# Minibinder mutations against a Cytophagales arsenate reductase

The target is arsenate reductase from Cytophagales.

Target sequence: MQFTKVYYLGTCDTCKRIFRELNLDKSSGNIIDLKKQMPDNDEISNWFDKSESDPIDFINKRSRQLKRKDLDYSNMEKSEIVDLLLSHYSIIARPVFVFEDDVIPGNSKKSVEKVRKKLTS

Starting binder sequence: QPEPTEEEEDELLDAVIDFLGDDYGAEGASEETQRRLWSRIRELFPNPRLIEEVYDRIEELIREFARQQ

Here is the predicted structure of the unmutated complex.
């Protein structure tokens, strides 16, 4: 199955490793650097509607910008998480693989294997 | 070189965190890992004043990740 788009960050070596493991490069499809183009409110809301992952899984918990906010994001409503993700590109967990029927965020082995299964199915 | 901004410092530190968090080796703070980290940082952020500004914070991050191993 082909992805609709992938969001990544050019300074993130984890993203580079994941793309290498999945045999992906710029010619593989619509691959977007978050510093150059962010998703908007409607797109993130659609991610939460169709993703098997929880909204909190879209948060990069190690982000310096997130730490500066000193928030208890574990209790946030969906709309508050949308606003948080939109506040700075570094707060979005990356990569984010967008498919027609799912959105898979983050760099865990489980997330990467899930993406691999979708790409090969 | 212009004075580093808080945003530039955060971007560099986030890149360090991304690099260190991806390294699963038993020697996460090994000399080889640190050489690769510094080489990568200098490639991504060529302004030497920026690196100098956050140097101590980078070393603190290295120690923090080493303690988690």
């Amino acid at each position: 199955m082909q992805f609709t788009k992938v969001y990544y960050l050019g300074t993130c070596d984890t993203c580079k490793r994941i793309f290498r493991e999945l045999n992906l490069d710029k010619s593989s499809g619509n691959i977007i650097d978050l510093k150059k183009q962010m998703p908007d409110n409607d797109e993130i809301s659609n991610w939460f509607d169709k993703s098997e992952s929880d909204p909190i899984d879209f948060i990069n918990k190690r982000s310096r910008q997130l730490k500066r906010k000193d928030l208890d994001y574990s209790n946030m409503e969906k709309s508050e998480i949308v606003d948080l993700l939109l506040s700075h590109y570094s707060i979005i967990a990356r990569p984010v693989f967008v498919f027609e029927d799912d959105v898979i965020p983050g760099n865990s082995k489980k997330s990467v294997e899930k993406v691999r299964k979708k790409l090969t199915s | 070189q212009p004075e580093p901004t808080e945003e530039e410092e955060d971007e560099l530190l986030d890149a360090v965190i991304d690099f260190l968090g991806d390294d699963y080796g038993a020697e996460g703070a090994s000399e080889e890992t640190q050489r690769r980290l510094w080489s990568r940082i200098r490639e991504l952020f060529p302004n030497p004043r920026l690196i100098e500004e956050v140097y101590d914070r980078i070393e603190e991050l290295i120690r923090e990740f080493a303690r988690q191993q």

Every structure and binding effect described here is a computational prediction, not a measurement.

## 1. E7Q, D10E and D18Y

All three mutations lie in binder helix 1. E7 grazes the target's H88 and Y89, D10 forms salt bridges with its R64 and R68 and a hydrogen bond with Q65, and D18 pairs with its R94. If tested, this mutant should come out behind the baseline, here the starting binder.

It has no reliable pose. Removing two negative charges near a basic surface may be costly, but the mutations cannot be judged separately. The baseline stays.

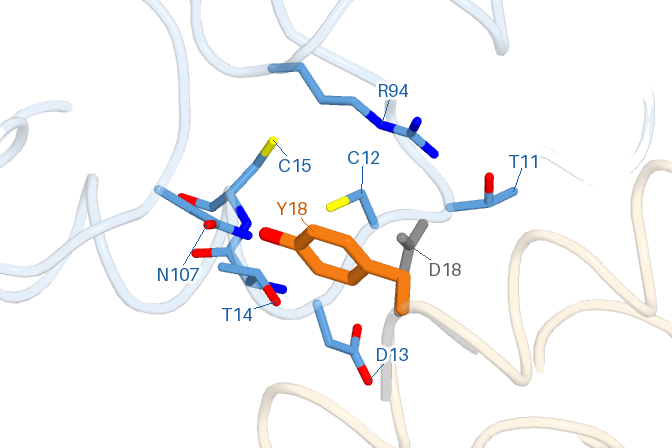
Binder D18Y, laid onto the earlier pose near target C12, T14 and R94, with the old side chain gray, the new one orange and target residues blue. Only one of the repeated predictions is pictured each time, with dashes for its possible hydrogen bonds; only those that persist from model to model count as bonds in the text.

## 2. A15P

A15, within binder helix 1, lightly touches the target's T11. With A15P, the binder is predicted to bind less tightly.

Its placement becomes uncertain. Proline lacks the backbone NH that a helix needs, so it probably distorts the helix carrying most of the contacts. A15 is kept.

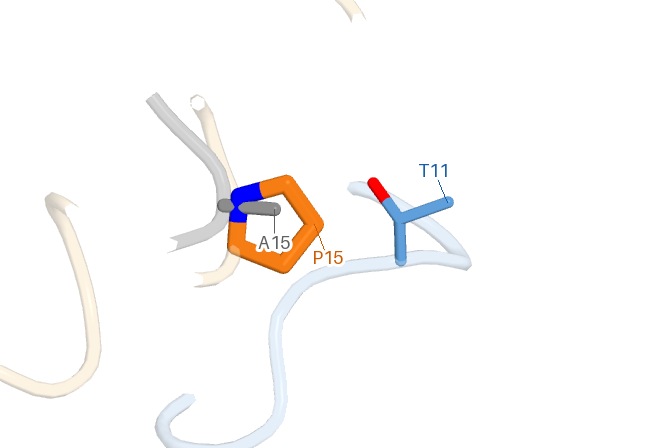
Binder A15P beside target T11.

## 3. D10W

Binder D10 in helix 1 engages the target's R64, Q65 and R68. For the D10W mutant, the modelled interface binds worse.

No dependable pose emerges. Tryptophan is bulky and uncharged, and likely a poor substitute for a carboxylate between two arginines. D10 stays.

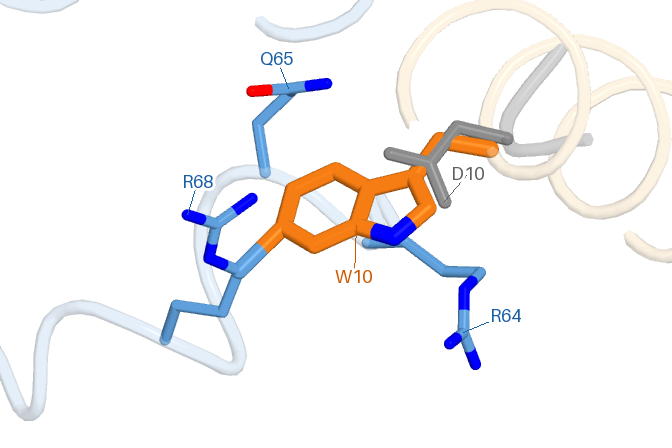
Binder D10W with target R64, Q65 and R68.

## 4. D18Q, D22N and R57A

Binder D18 pairs with the target's R94. D22, in the loop after helix 1, rests on the target's T14 and pairs with its R17, while R57 in helix 3 sits near the like charge of target R64. Together, these mutations are predicted to weaken binding.

The complex cannot be placed with confidence. Any relief from removing R57 may be outweighed by turning two salt-bridging acids into neutral amides. None is retained.

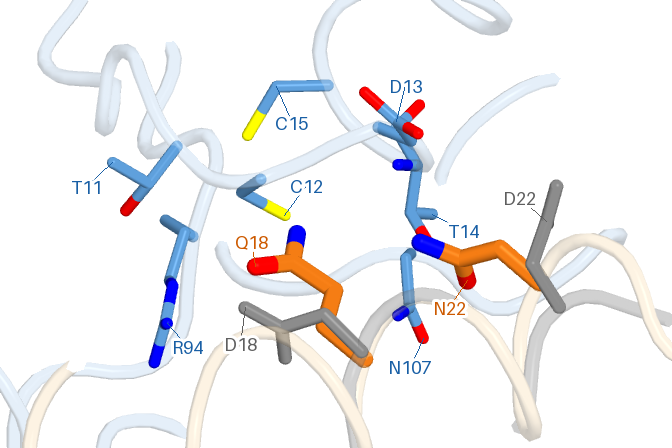
Binder D18Q and D22N, laid onto the earlier pose, with target residues including C12, T14 and R94.

## 5. I17D and W38R

I17 in binder helix 1 lies against the target's R62 and R64, while W38 in helix 2 makes no steady target contact. Given I17D and W38R, predicted binding rises sharply.

D17 forms a salt bridge with target R62, and R38 stays out of contact. Binder D10 now packs against target R68 but loses its salt bridge to R64, and binder D22 leaves target T14. An acid plausibly suits the arginines better than a hydrocarbon does, though this mutant alone cannot divide the credit. Both mutations enter the baseline.

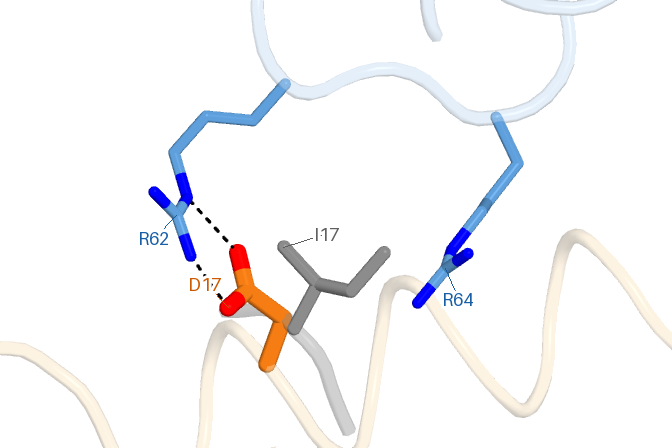
Binder I17D with target R62 and R64.

## 6. E7D, L13F and D18Q

In the baseline's helix 1, E7 hydrogen-bonds to the target's H88 and L13 packs against its R64. Binder D18 touches the target's C12, makes a backbone hydrogen bond with T14 and pairs with R94. If tested, this triple mutant should fall far behind the baseline.

No trustworthy pose is found. Losing the charge at position 18 or crowding target R64 with phenylalanine could each be responsible. The baseline is unchanged.

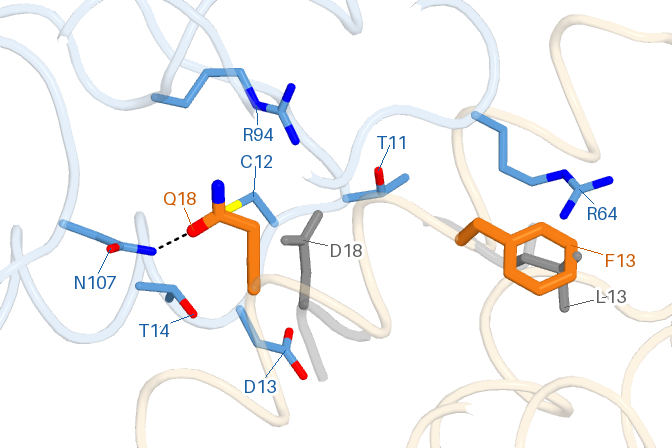
Binder D18Q and L13F with target residues including C12, T14, R64 and R94.

## 7. D14E

D14 in binder helix 1 lies against the target's R64 and hydrogen-bonds to its backbone. With D14E, the binder is expected to bind much less tightly.

The pose is no longer well defined. Since the charge is the same, length is the likely problem: a backbone partner cannot adjust as a flexible side chain can, and an extra methylene may overshoot it. D14 remains.

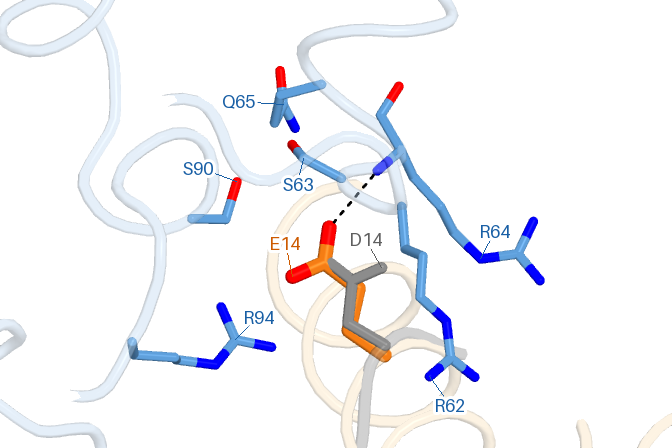
Binder D14E with target R62, S63, R64, Q65, S90 and R94.

## 8. Q34E

Q34 in binder helix 2 has no lasting contact with the target. For the Q34E mutant, the interface is predicted to bind better.

E34 also makes no steady contact, although binder L13 gains a backbone hydrogen bond with target R64. Extra negative charge may complement the basic site from a distance, but no direct contact explains the gain. Q34E joins the baseline.

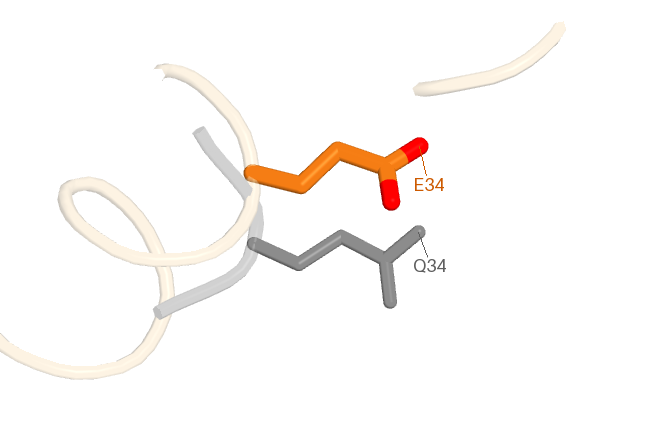
Binder Q34E, with no target residue near enough to draw.

## 9. D17I

Binder D17 now packs against the target's R62 and forms salt bridges with both R62 and R64. Restoring the original isoleucine with D17I is predicted to weaken binding greatly.

The mutant lacks a credible pose. Because R38 is still present, this reversal isolates position 17 and supports the inference that its carboxylate drove the gain in mutant 5. D17 is kept.

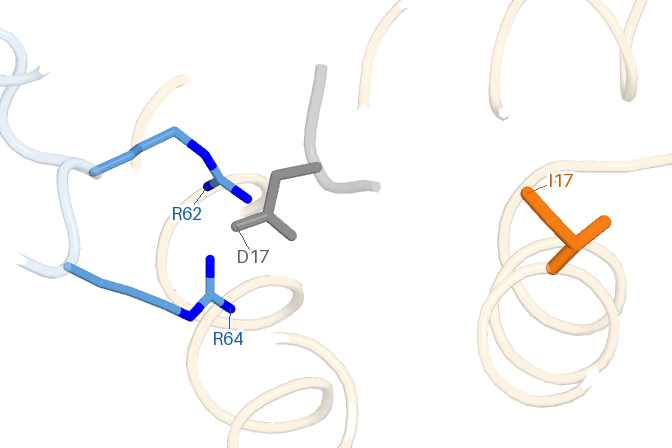
Binder D17I, laid onto the earlier pose, with target R62 and R64.

## 10. L61V

L61 in binder helix 3 only brushes the target's R64. Given L61V, computed binding rises.

Valine makes the same glancing contact, so the interface offers no clear explanation. The smaller side chain may alter how the binder's helices pack. L61V is carried forward.

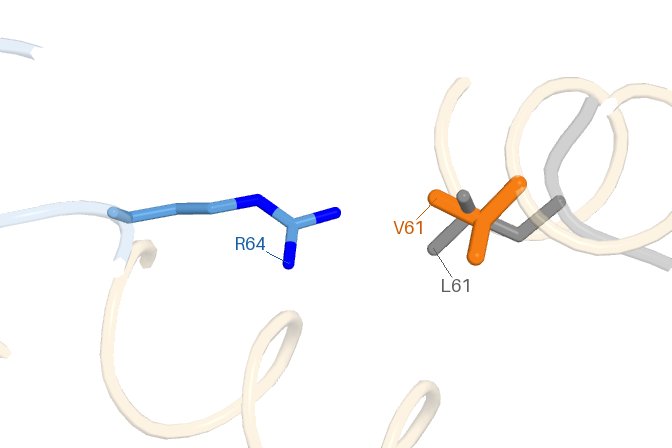
Binder L61V near target R64.

## 11. E7D, R38E and Y55L

Binder E7 packs against and hydrogen-bonds to the target's H88. R38 in helix 2 and Y55 in helix 3 have no steady target contact. If tested, the combination should come out ahead of the baseline.

D7 hydrogen-bonds to both target Q65 and H88, while E38 and L55 remain off the interface. In the binder's loop, D23 now packs against target S108 and K109 and hydrogen-bonds to the K109 backbone. These contacts or the more negative charge could help, but no single mutation can be credited. E7D also appeared in mutant 6, whose decline may therefore stem from its other changes. All three enter the baseline.

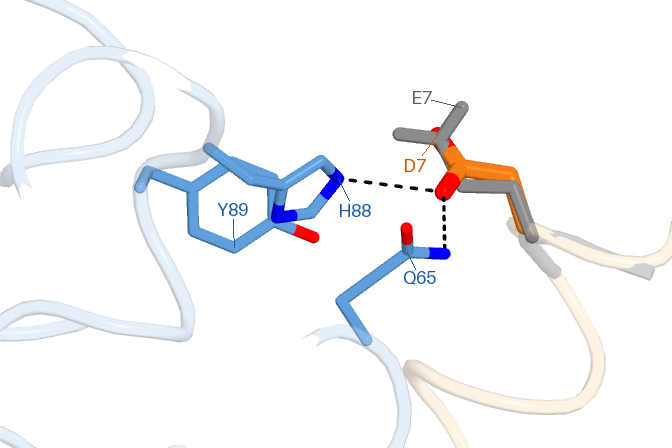
Binder E7D with target Q65, H88 and Y89.

## 12. L13I

L13 in binder helix 1 packs against the target's R64. With L13I, the binder is modelled as binding far less tightly.

I13 still touches that arginine, but binder D14 and D17 both lose their salt bridges to it, and binder D18 loses its backbone-to-backbone hydrogen bond with target T14. New packing of binder D10 on target R68 and binder D17 on target R62 does not compensate. Branching closer to the backbone may displace R64 from its acidic partners. L13 stays.

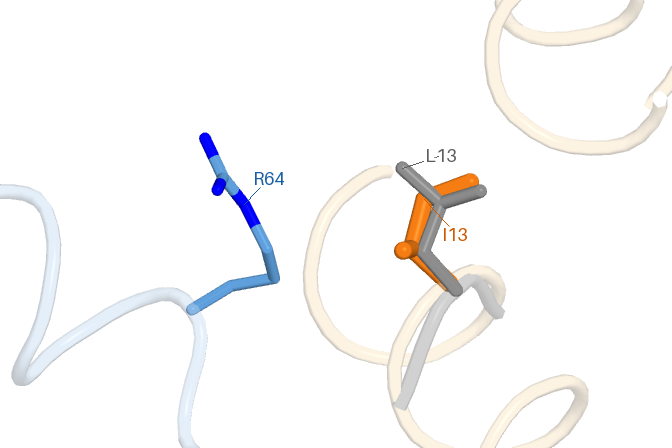
Binder L13I against target R64.

## 13. E31P

E31 in binder helix 2 makes no persistent target contact. For the E31P mutant, the predicted interface binds much worse.

P31 is also out of contact. Binder D17 gains packing on target R62, but both it and binder D14 lose their salt bridges to target R64, and binder F19 loses its backbone hydrogen bond with target R17. The effect seems indirect, perhaps through backbone shape or lost charge. E31 is retained.

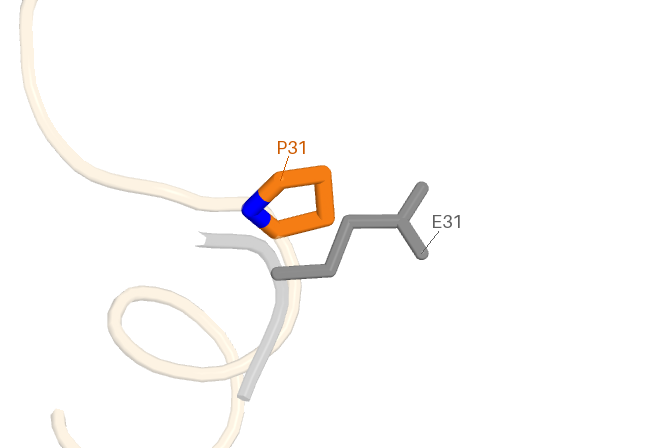
Binder E31P, with no target residue close enough to show.

## 14. D14E

In the current baseline, binder D14 has a salt bridge with the target's R64 in addition to its packing and backbone hydrogen bond. D14E in this setting is predicted to weaken binding severely.

As in mutant 7, the pose is unreliable. The intervening mutations apparently do not relax the need for a short side chain here. D14 stays.

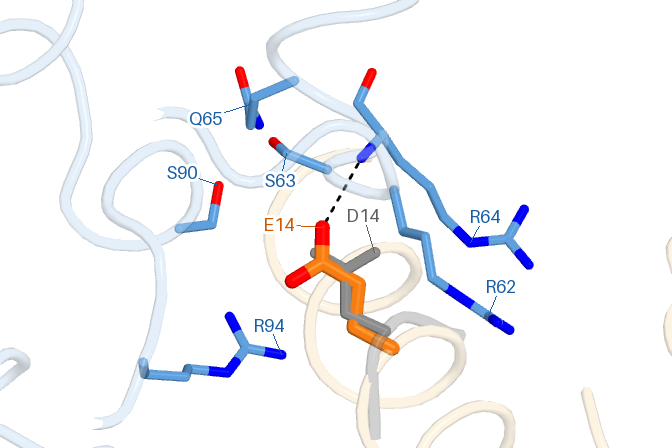
Binder D14E with target residues including R62, R64 and R94.

## 15. G21A and L44I

G21, in the binder's loop after helix 1, skims the target's T14, and L44 in helix 2 packs against its T11. Given G21A and L44I, expected binding drops steeply.

A21 lightly touches target T14 and R62, and I44 keeps the T11 contact. Binder D22 gains packing and a salt bridge with target R17. However, binder D18 loses its backbone-to-backbone bond with target T14, and binder F19 loses its contacts with target D13 and R17. Glycine may permit a turn that alanine resists, though L44I could contribute. Neither is kept.

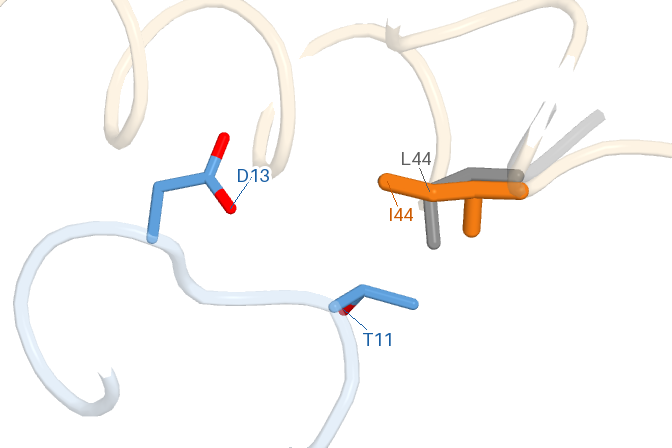
Binder L44I with target T11 and D13.

## 16. E27D

E27 in the binder's loop packs against the target's R17 and forms a salt bridge with it. If tested, E27D should finish well behind the baseline.

D27 makes no steady target contact, and binder D22 takes over at R17. The binder also loses D14 packing on target R64, the D18 backbone-to-backbone bond with target T14, and F19 packing on target D13. Aspartate is probably too short to reach. E27 remains.

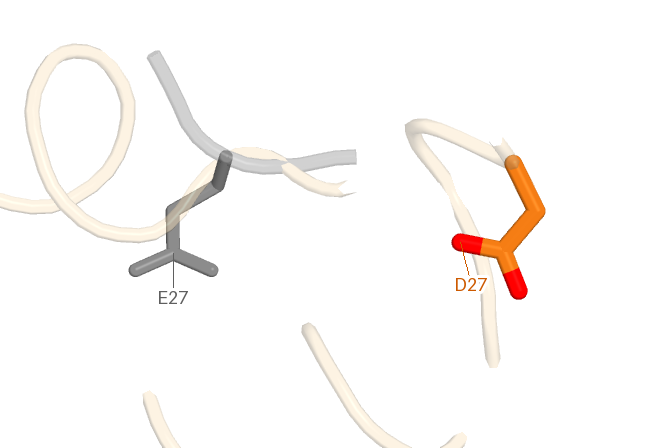
Binder E27D, with the old binder laid onto the new pose and no target residue near enough to draw.

## 17. E8D and G21A

E8 in binder helix 1 has no steady target contact, and G21 grazes the target's T14. With E8D and G21A, the binder is predicted to bind far less tightly.

D8 stays off the interface, A21 brushes target T14 and R62, and binder F45 gains packing on target T11. As in mutant 15, binder D22 engages target R17 while binder D18 and F19 lose the same contacts. The repeated pattern implicates G21A, although it is never tried alone. The baseline stands.

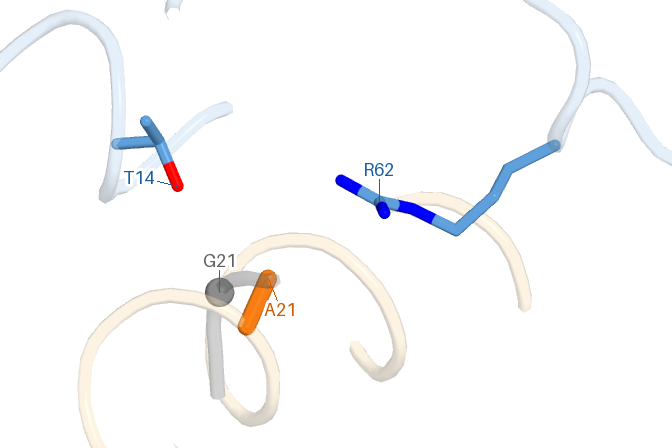
Binder G21A with target T14 and R62.

## 18. Q1N, D14E and I51P

Neither Q1 at the binder's N-terminus nor I51 in helix 3 holds a target contact, whereas D14 engages the side chain and backbone of the target's R64. For this mutant, the computed interface binds much worse.

No convincing pose results. D14E alone produces such a decline, so little can be concluded about the other two, though proline may disturb helix 3. None is adopted.

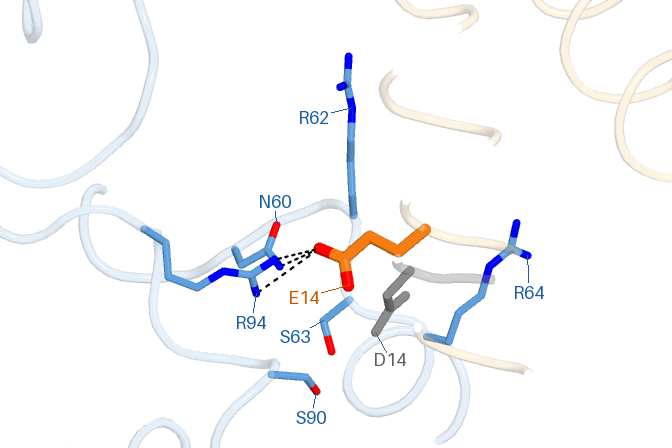
Binder D14E with target N60, R62, S63, R64, S90 and R94.

## The resulting design

The best design is mutant 11, which differs from the start by E7D, I17D, Q34E, W38E, Y55L and L61V. It is predicted to bind far better than the starting binder, with a confidently modelled interface.

Final binder sequence: QPEPTEDEEDELLDAVDDFLGDDYGAEGASEETERRLESRIRELFPNPRLIEEVLDRIEEVIREFARQQ

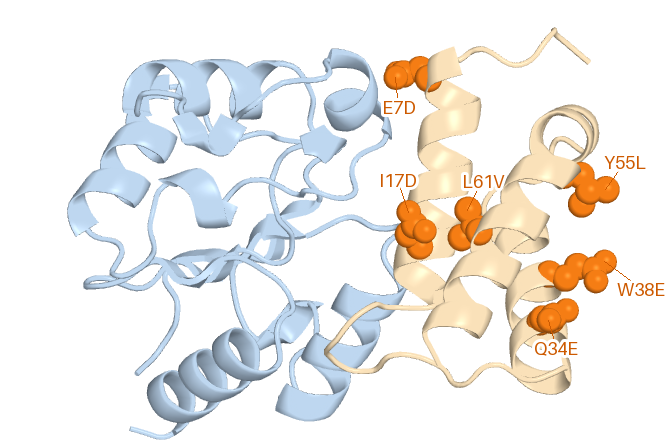
The final complex, with the target pale blue, the binder pale orange and side chains that differ from the start as orange spheres.

## What this target wants

The predictions favor an acidic helix laid along the target's arginines. Binder D14 and D17 are central, with D14 holding the side chain and backbone of target R64 and D17 bridging R62 and R64. Leucine is preferred at neighbouring binder position 13. Along the same helix, E6 and D10 pair with target R68, D7 hydrogen-bonds to target Q65 and H88, E11 pairs with target K35, and D18 pairs with target R94. Every mutant replacing D18 is predicted to bind worse, though each carries other changes.

Beyond D18, the models favor preserving the backbone contacts with target T14 and R17, probably helped by glycine at binder position 21. In the binder's loop, D22 pairs with target R62, D23 and Y24 pack around target K109, and position 27 appears to need glutamate's reach to target R17. From helix 2, R40 pairs with target D13 and L44 rests on target T11.

The predictions argue against tryptophan at binder position 10, isoleucine at 13 or 17, and proline at 15 or 31. They also warn against treating the two acids as interchangeable: position 14 favors aspartate and position 27 glutamate. Outside the main contacts, E34 and V61 each improve predicted binding, for reasons that remain uncertain.